# Reading the interface between a minibinder and NinG

NinG is a recombination protein from Enterobacteriaceae, and the sequence used here may represent a single domain of it. The binding site combines an extended loop with neighbouring helices, and it offers a mixture of exposed backbone, nonpolar side chains and charged groups.

Target sequence: MHKPTQRRCKICRAKFTPQFENHRWCCQEHGAEFALLELGKKKEKQRQEKAKKERAAWRKRKAAVKPLSHWEDLTQRVVNDYIRERDHDLPCISCGTWITVRWEAGHFRSRGAASHLRYNEDNIHKQCHRCNDELSSNAIPYRIGLVEKIGPERVEALENNNKPHRFTREELESIRRHYSALRRALLKKREAA

Starting binder, 63 residues: DVERLLREFRRALRRRDVAAAKRVQSRLAEFFHAGEQGGSPDDWREYFRLRRELWRLVREQRS

Predicted structure:
Amino acid sequence: MHKPTQRRCKICRAKFTPQFENHRWCCQEHGAEFALLELGKKKEKQRQEKAKKERAAWRKRKAAVKPLSHWEDLTQRVVNDYIRERDHDLPCISCGTWITVRWEAGHFRSRGAASHLRYNEDNIHKQCHRCNDELSSNAIPYRIGLVEKIGPERVEALENNNKPHRFTREELESIRRHYSALRRALLKKREAA
Amino acid sequence: DVERLLREFRRALRRRDVAAAKRVQSRLAEFFHAGEQGGSPDDWREYFRLRRELWRLVREQRS
């Protein structure tokens, strides 16, 4: 002798034998109460989805009115984070110190003088706070260190690259995606080592 | 004293003692942060030569 399959009423938790696949209540009164609760859940879910869509639309409109410089600065932060991770085990490119209050990502050719190179990996290297901020990038030792790190041919290529370029919002977004992914990969590799 | 630190730097590199070489290089960097008057022109030339050697050694250990 086997027992029929039973479910618990969603309203009172009493066991009952379901008569159909979606039978979730033990009696007619609790069936009506269950229907009201399900309608309320559906309305609340719809309200939450609408609010989520409206917030996303508002953020998109707000982002669309931001100046290009906002996206340039955001992109520079993402690239600089990658550079510091790439160079994690290296000293300051300029003075060679291994100790600083803060590590920076310093540009060989400045963003002001060579804006077309501001996201170029060969143009950005880990630098101690003092060389970067207090010594205005410490350019002469920077070049010496850079030649040792990447070779004279690549340094000369940076010095001779004067082709202007304005980055579009789409290019900046692509650069951010690329370097964010590279940084995550470097972090994962270092943790596995 | 810059000359003493340069001797320590050379000795650490000959031993391939990367940790010691890094410590000495950071101490030498403080003299060069204090301005170009931290050492003689010969001291600067020797510093850059030893920095190249340490860079090579660090790259070898990473590979």

On the target, the loop runs from D89 to I99 and includes S94, C95, G96 and W98. The helical part supplies R130, P141, I144 and E148, with L135 and N138 on a connecting loop. The binder meets this surface with its second and third helices and the loop between them.

Every structure and effect described here comes from computation, and none has been measured. Each step mutates the best design so far and is compared with it.

## Step 1: W44Y

The W44Y variant is predicted to tie with the starting design on affinity. Position 44 lies in the binder's third helix, where neither tryptophan nor tyrosine keeps a steady contact with the target. Binder H33 gains a contact with target L135, without apparent benefit. Exchanging aromatic rings at the margin of the interface seems to matter little, and W44 stays.

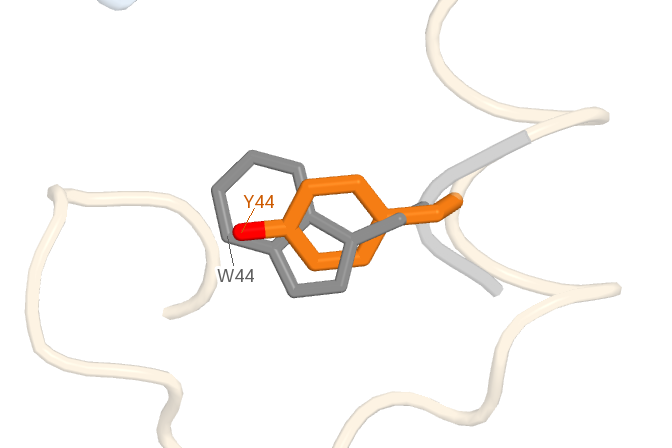
W44Y, with no target residue near enough to draw; close-ups show the old side chain in gray, the new one in orange and target residues in blue. The close-ups each come from a single predicted structure, whose polar contacts are dashed; the description keeps to bonds found in a majority of the models.

## Step 2: R16G/W55L

With R16G/W55L, predicted binding improves. Binder position 16 sits in a loop and makes no steady target contact as either arginine or glycine. In the third helix, W55 lies against target L90, P91 and K149, whereas the smaller leucine touches only P91.

Leucine may fit more easily here, and glycine may ease the turn of the loop, but the paired change cannot separate these possibilities. Both mutations are carried forward.

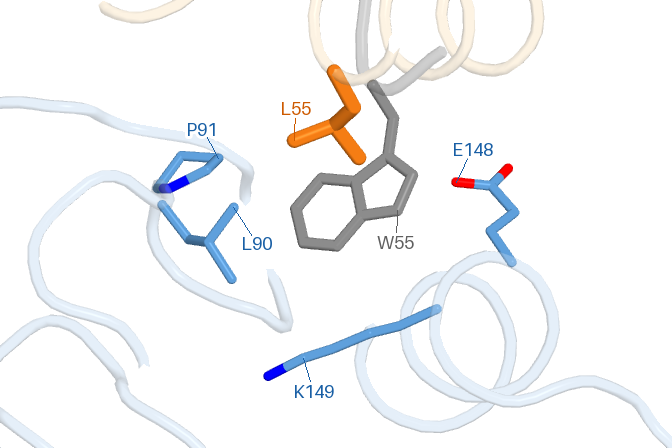
W55L beside target L90, P91, E148 and K149.

## Step 3: R51D

The modelled grip of the R51D variant loosens sharply. R51, in the binder's third helix, donates a hydrogen bond to the backbone of target S94. With aspartate, the binder has no reliable placement on the target. Aspartate is short, negatively charged and unable to donate that bond, so it is probably a poor partner for a backbone carbonyl. R51 is retained.

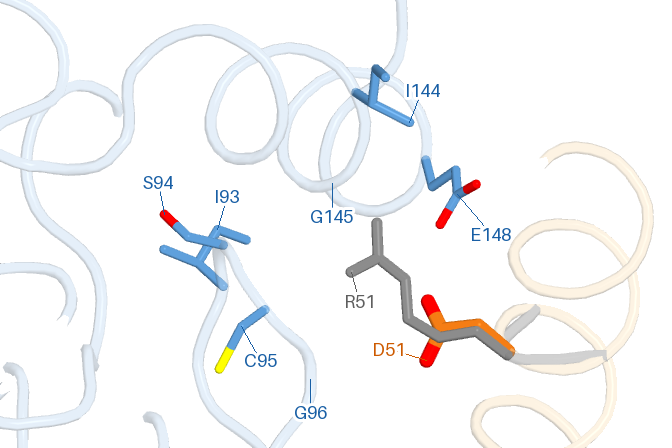
R51D, laid onto the earlier design's pose, with target I93 to G96, I144, G145 and E148.

## Step 4: K22R/S26A

The binder with K22R/S26A is a much weaker predicted hit than the best design so far. Both positions are in its second helix. K22 rests against target W98, while S26 hydrogen-bonds to target T97 and the backbone of W98.

The variant's position on the target is too uncertain to assign new contacts. Alanine removes a hydroxyl and arginine adds a broader charged tip, so either could be responsible. Neither is kept.

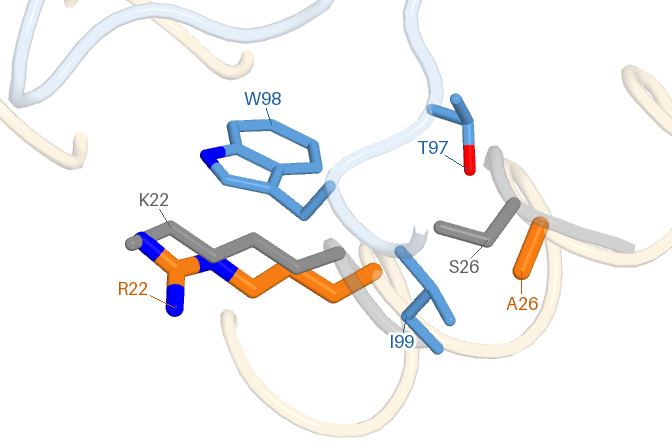
K22R and S26A with target T97, W98 and I99.

## Step 5: V58I

Against the best design so far, V58I wins on predicted affinity. This residue of the binder's third helix contacts target W98 both before and after the change. Isoleucine keeps valine's branched, nonpolar character and adds one carbon, which plausibly fills the space beside the indole ring more completely. Binder F48 also gains a contact with target P141. V58I joins R16G and W55L.

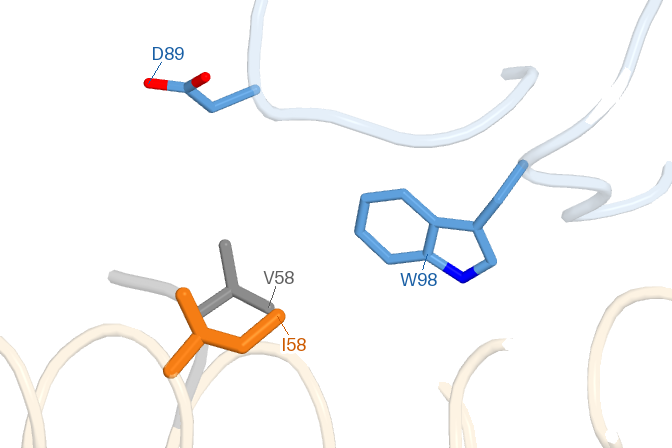
V58I near target D89 and W98.

## Step 6: E30D

For E30D, the prediction is weaker binding. E30, in the binder's second helix, only grazes target R130 in the current model, and the shorter aspartate has no steady contact at all. Elsewhere, binder F32 meets target C95, but binder F48 leaves target P141 and binder R51 loses a hydrogen bond to the backbone of target I93.

So faint an original contact does not explain the decline well, and the wider shifts may contribute. E30 stays.

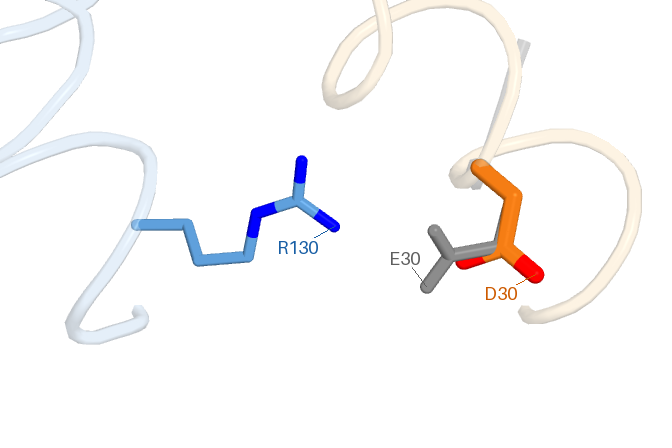
E30D and target R130.

## Step 7: F32L

The predicted grip of the F32L variant is far looser. F32, late in the binder's second helix, just brushes target P141, while leucine sits against target C95. Binder R51 loses its bond to the target I93 backbone, and binder R62 no longer lies against target D89.

The large ring may help hold the binder's helices in position, although its own target contact cannot account for the size of the effect. F32 is retained.

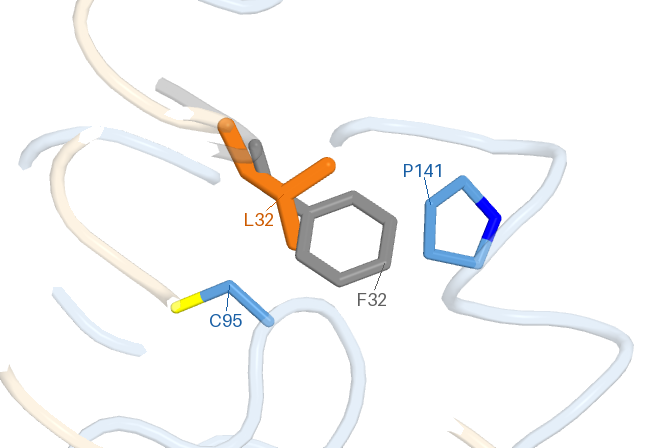
F32L with target C95 and P141.

## Step 8: R62A

R62A gives a much weaker hit in the prediction. Near the end of the binder's third helix, R62 lies against target D89 and forms a salt bridge with it. Alanine has neither the reach nor the charge, and makes no steady contact. The simplest inference is that this ion pair secures one edge of the interface, and arginine is kept.

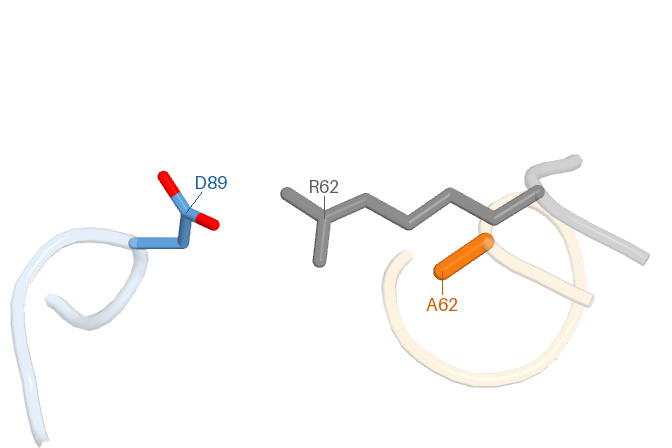
R62A and target D89.

## Step 9: H33N

Compared with the best design so far, H33N loses heavily on predicted affinity. H33, in the loop after the binder's second helix, touches target C95 and R130, and its backbone hydrogen-bonds to R130. Asparagine still touches both, adds target L135, and exchanges that bond for one to target N138. Binder S26 gains a bond to target T97, while binder R51 loses its bond to the target I93 backbone.

These contacts offer no clear explanation, though the histidine ring may fit better than a small amide. H33 stays.

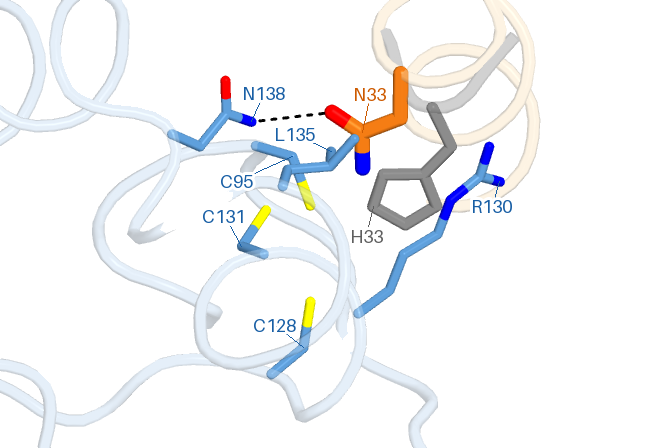
H33N among target C95, C128, R130, C131, L135 and N138.

## Step 10: Q25I

With Q25I, computed binding weakens greatly. Q25, in the binder's second helix, lies against target G96 and W98 and hydrogen-bonds to both, in the case of G96 through the backbone. Isoleucine keeps only the nonpolar contact with G96.

Binder S26 gains a bond to target T97 and binder F32 reaches target C95, but these do not compensate. The target loop appears to need a polar partner here, so Q25 is retained.

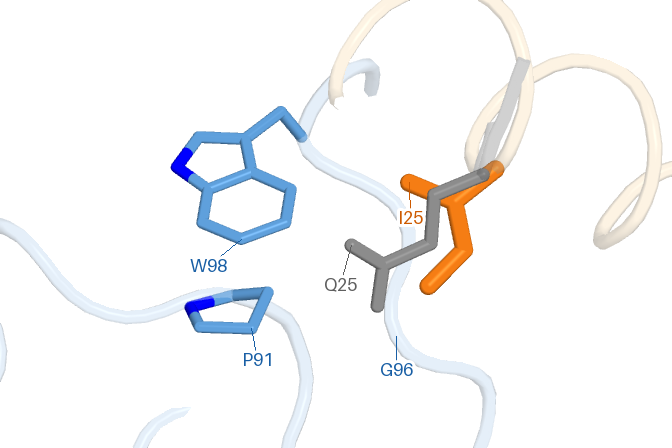
Q25I with target P91, G96 and W98.

## Step 11: F48L

The predicted grip of the F48L variant tightens. F48, in the binder's third helix, contacts target P141 and I144, while leucine contacts only I144. Elsewhere, binder S26 settles against target T97 and hydrogen-bonds to it, and binder L55 meets target W98. Binder R51 gives up its bond to the target I93 backbone.

A smaller nonpolar side chain may let the binder seat better along the target loop. The I93 bond, also lost in several weaker variants, is evidently dispensable in this one. F48L is carried forward with R16G, W55L and V58I.

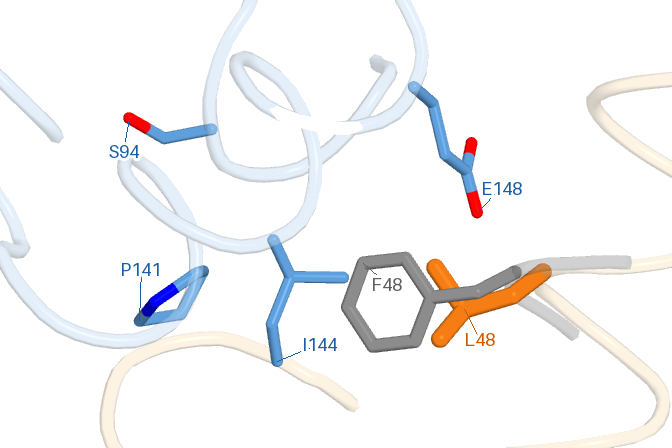
F48L beside target S94, P141, I144 and E148.

## Step 12: R15E/E30D

The R15E/E30D binder is predicted to be a hit comparable to the best design so far. Position 15, in its first helix, has no steady target contact with either charge. Binder E30 now forms a salt bridge with target R130, which aspartate scarcely reaches. The backbone of binder A34 also loses a hydrogen bond to target N138.

E30D alone was unfavorable in step 6, so either R15E offsets it or its cost depends on the surrounding design. Neither mutation is adopted.

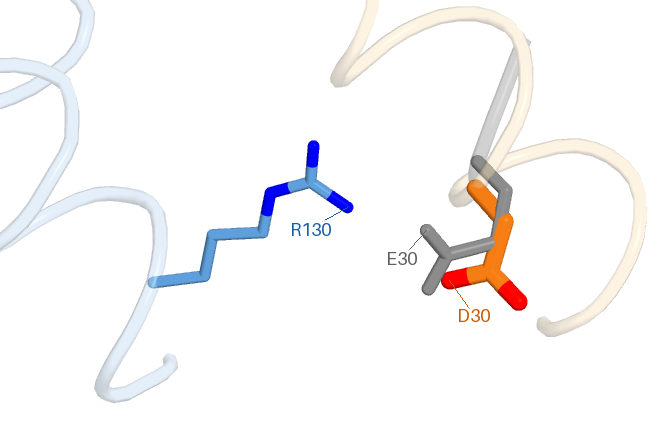
E30D near target R130.

## Step 13: K22S/R52H

On predicted affinity, K22S/R52H falls far behind the best design so far. Binder K22 rests on target W98, and R52, in the binder's third helix, forms a salt bridge with target E148. The variant cannot be placed on the target with confidence.

Serine lacks lysine's long chain, and histidine is shorter than arginine and mostly uncharged at neutral pH. Either loss could matter, and both original residues stay.

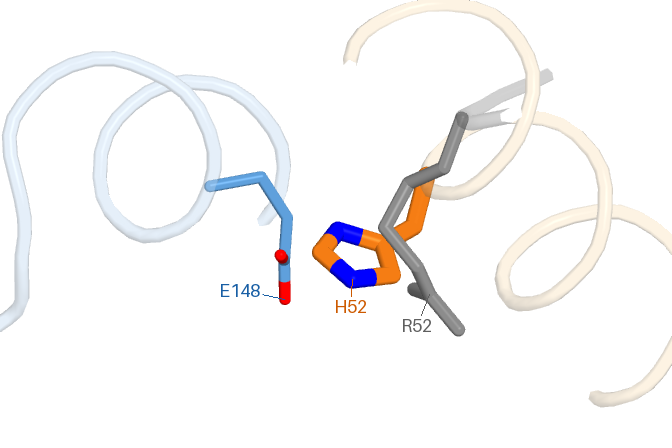
R52H and target E148.

## Step 14: K22R

For K22R alone, predicted binding is much weaker. Arginine still touches target W98, as lysine does, but binder L54 loses contact with that ring and binder R62 no longer lies against target D89.

Positive charge is evidently not enough, and the broader guanidinium group may disturb the arrangement around W98. This mutation could by itself explain step 4, which leaves the effect of S26A unknown. K22 is kept.

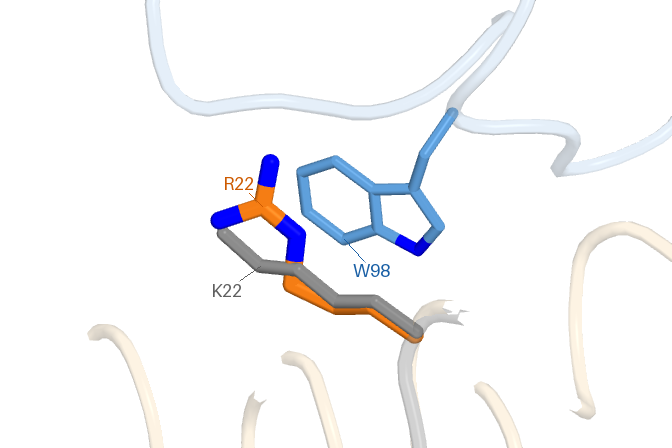
K22R against target W98.

## Step 15: E3L

The modelled grip of the E3L variant neither tightens nor loosens appreciably. Position 3, in the binder's first helix, makes no steady target contact as glutamate or leucine, which probably explains the tolerance. The backbone bond from binder A34 to target N138 disappears at no evident cost. E3 remains.

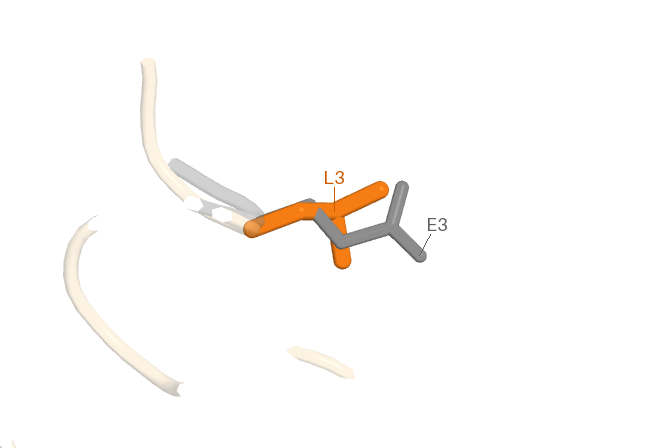
E3L, with no target residue close enough to be drawn.

## Step 16: R51F

The binder with R51F is a far weaker predicted hit. In the best design so far, binder R51 hydrogen-bonds to the backbone of target S94 and C95 and lies against G96. Phenylalanine leaves the binder without a dependable pose.

A bulky ring thus serves no better than the short acid of step 3. Both lack hydrogen bond donors, suggesting that this stretch of target backbone needs one on a long side chain. R51 stays.

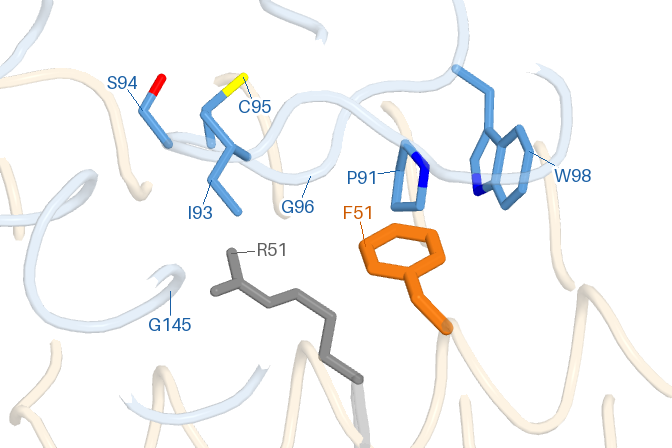
R51F with target P91, I93 to G96, W98 and G145.

## Step 17: R52N

Against the best design so far, R52N loses by a wide margin on predicted affinity. Asparagine at this binder position still touches target E148, but a neutral hydrogen bond replaces the salt bridge. Binder W44 and L55 gain contacts with target P141 and P91, respectively, while binder S26 eases away from target T97 and binder A34 loses its bond to target N138.

Arginine's charge and reach probably both matter, which is also consistent with step 13. R52 is retained.

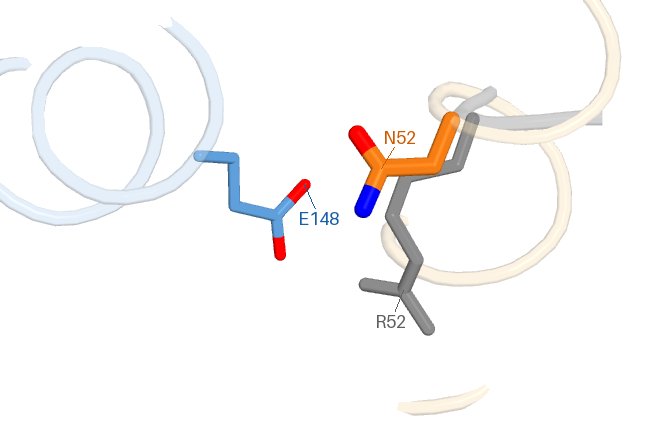
R52N and target E148.

## Step 18: L55F/R62Y

With L55F/R62Y, computed binding weakens sharply. Binder L55 contacts target W98, whereas phenylalanine contacts target L90. Tyrosine at binder position 62 makes no steady contact, giving up the salt bridge to target D89. Binder L54 also leaves target W98, and the bond from binder A34 to target N138 is lost.

Step 8 suggests that losing R62 could suffice, so the share due to L55F is uncertain. Neither mutation is kept.

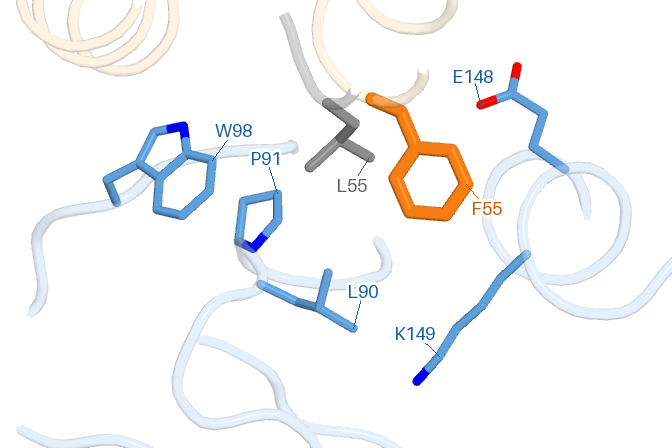
L55F among target L90, P91, W98, E148 and K149.

## The resulting design

The best design overall comes from step 11 and carries R16G/F48L/W55L/V58I. It is predicted to bind far better than the starting design, with a confidently modelled interface.

Final binder: DVERLLREFRRALRRGDVAAAKRVQSRLAEFFHAGEQGGSPDDWREYLRLRRELLRLIREQRS

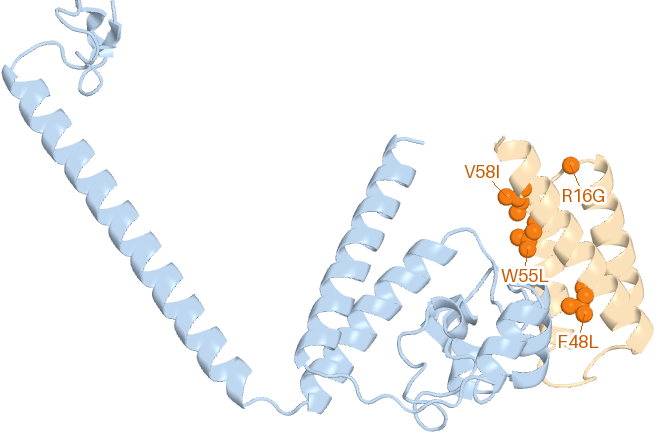
The final complex, with the target in pale blue, the binder in pale orange and the side chains that differ from the start as orange spheres.

## What NinG wants from a binder

The predictions favor polar partners for the target's extended loop. Binder R51 bonds to the backbone of target S94 and C95, and binder Q25 to target G96 and W98. Binder S26 and Y47 also bond to this loop, although neither is tested alone.

Around target W98, the models favor the lysine at binder position 22 and aliphatic residues at 54, 55 and 58, with isoleucine preferred to valine at 58. Facing target I144, leucine at binder position 48 is preferred to phenylalanine. Target D89 and E148 are best matched, among the residues tried, by binder R62 and R52. The pairing of binder E30 with target R130 is less clearly important.

The predictions argue against removing those arginines or R51, making position 25 nonpolar, exchanging K22 for arginine, or shrinking the rings of F32 and H33. The changes tried at binder positions 3 and 44 make little difference. Overall, they favor keeping the polar and charged anchors while adjusting the size of the nonpolar side chains between them.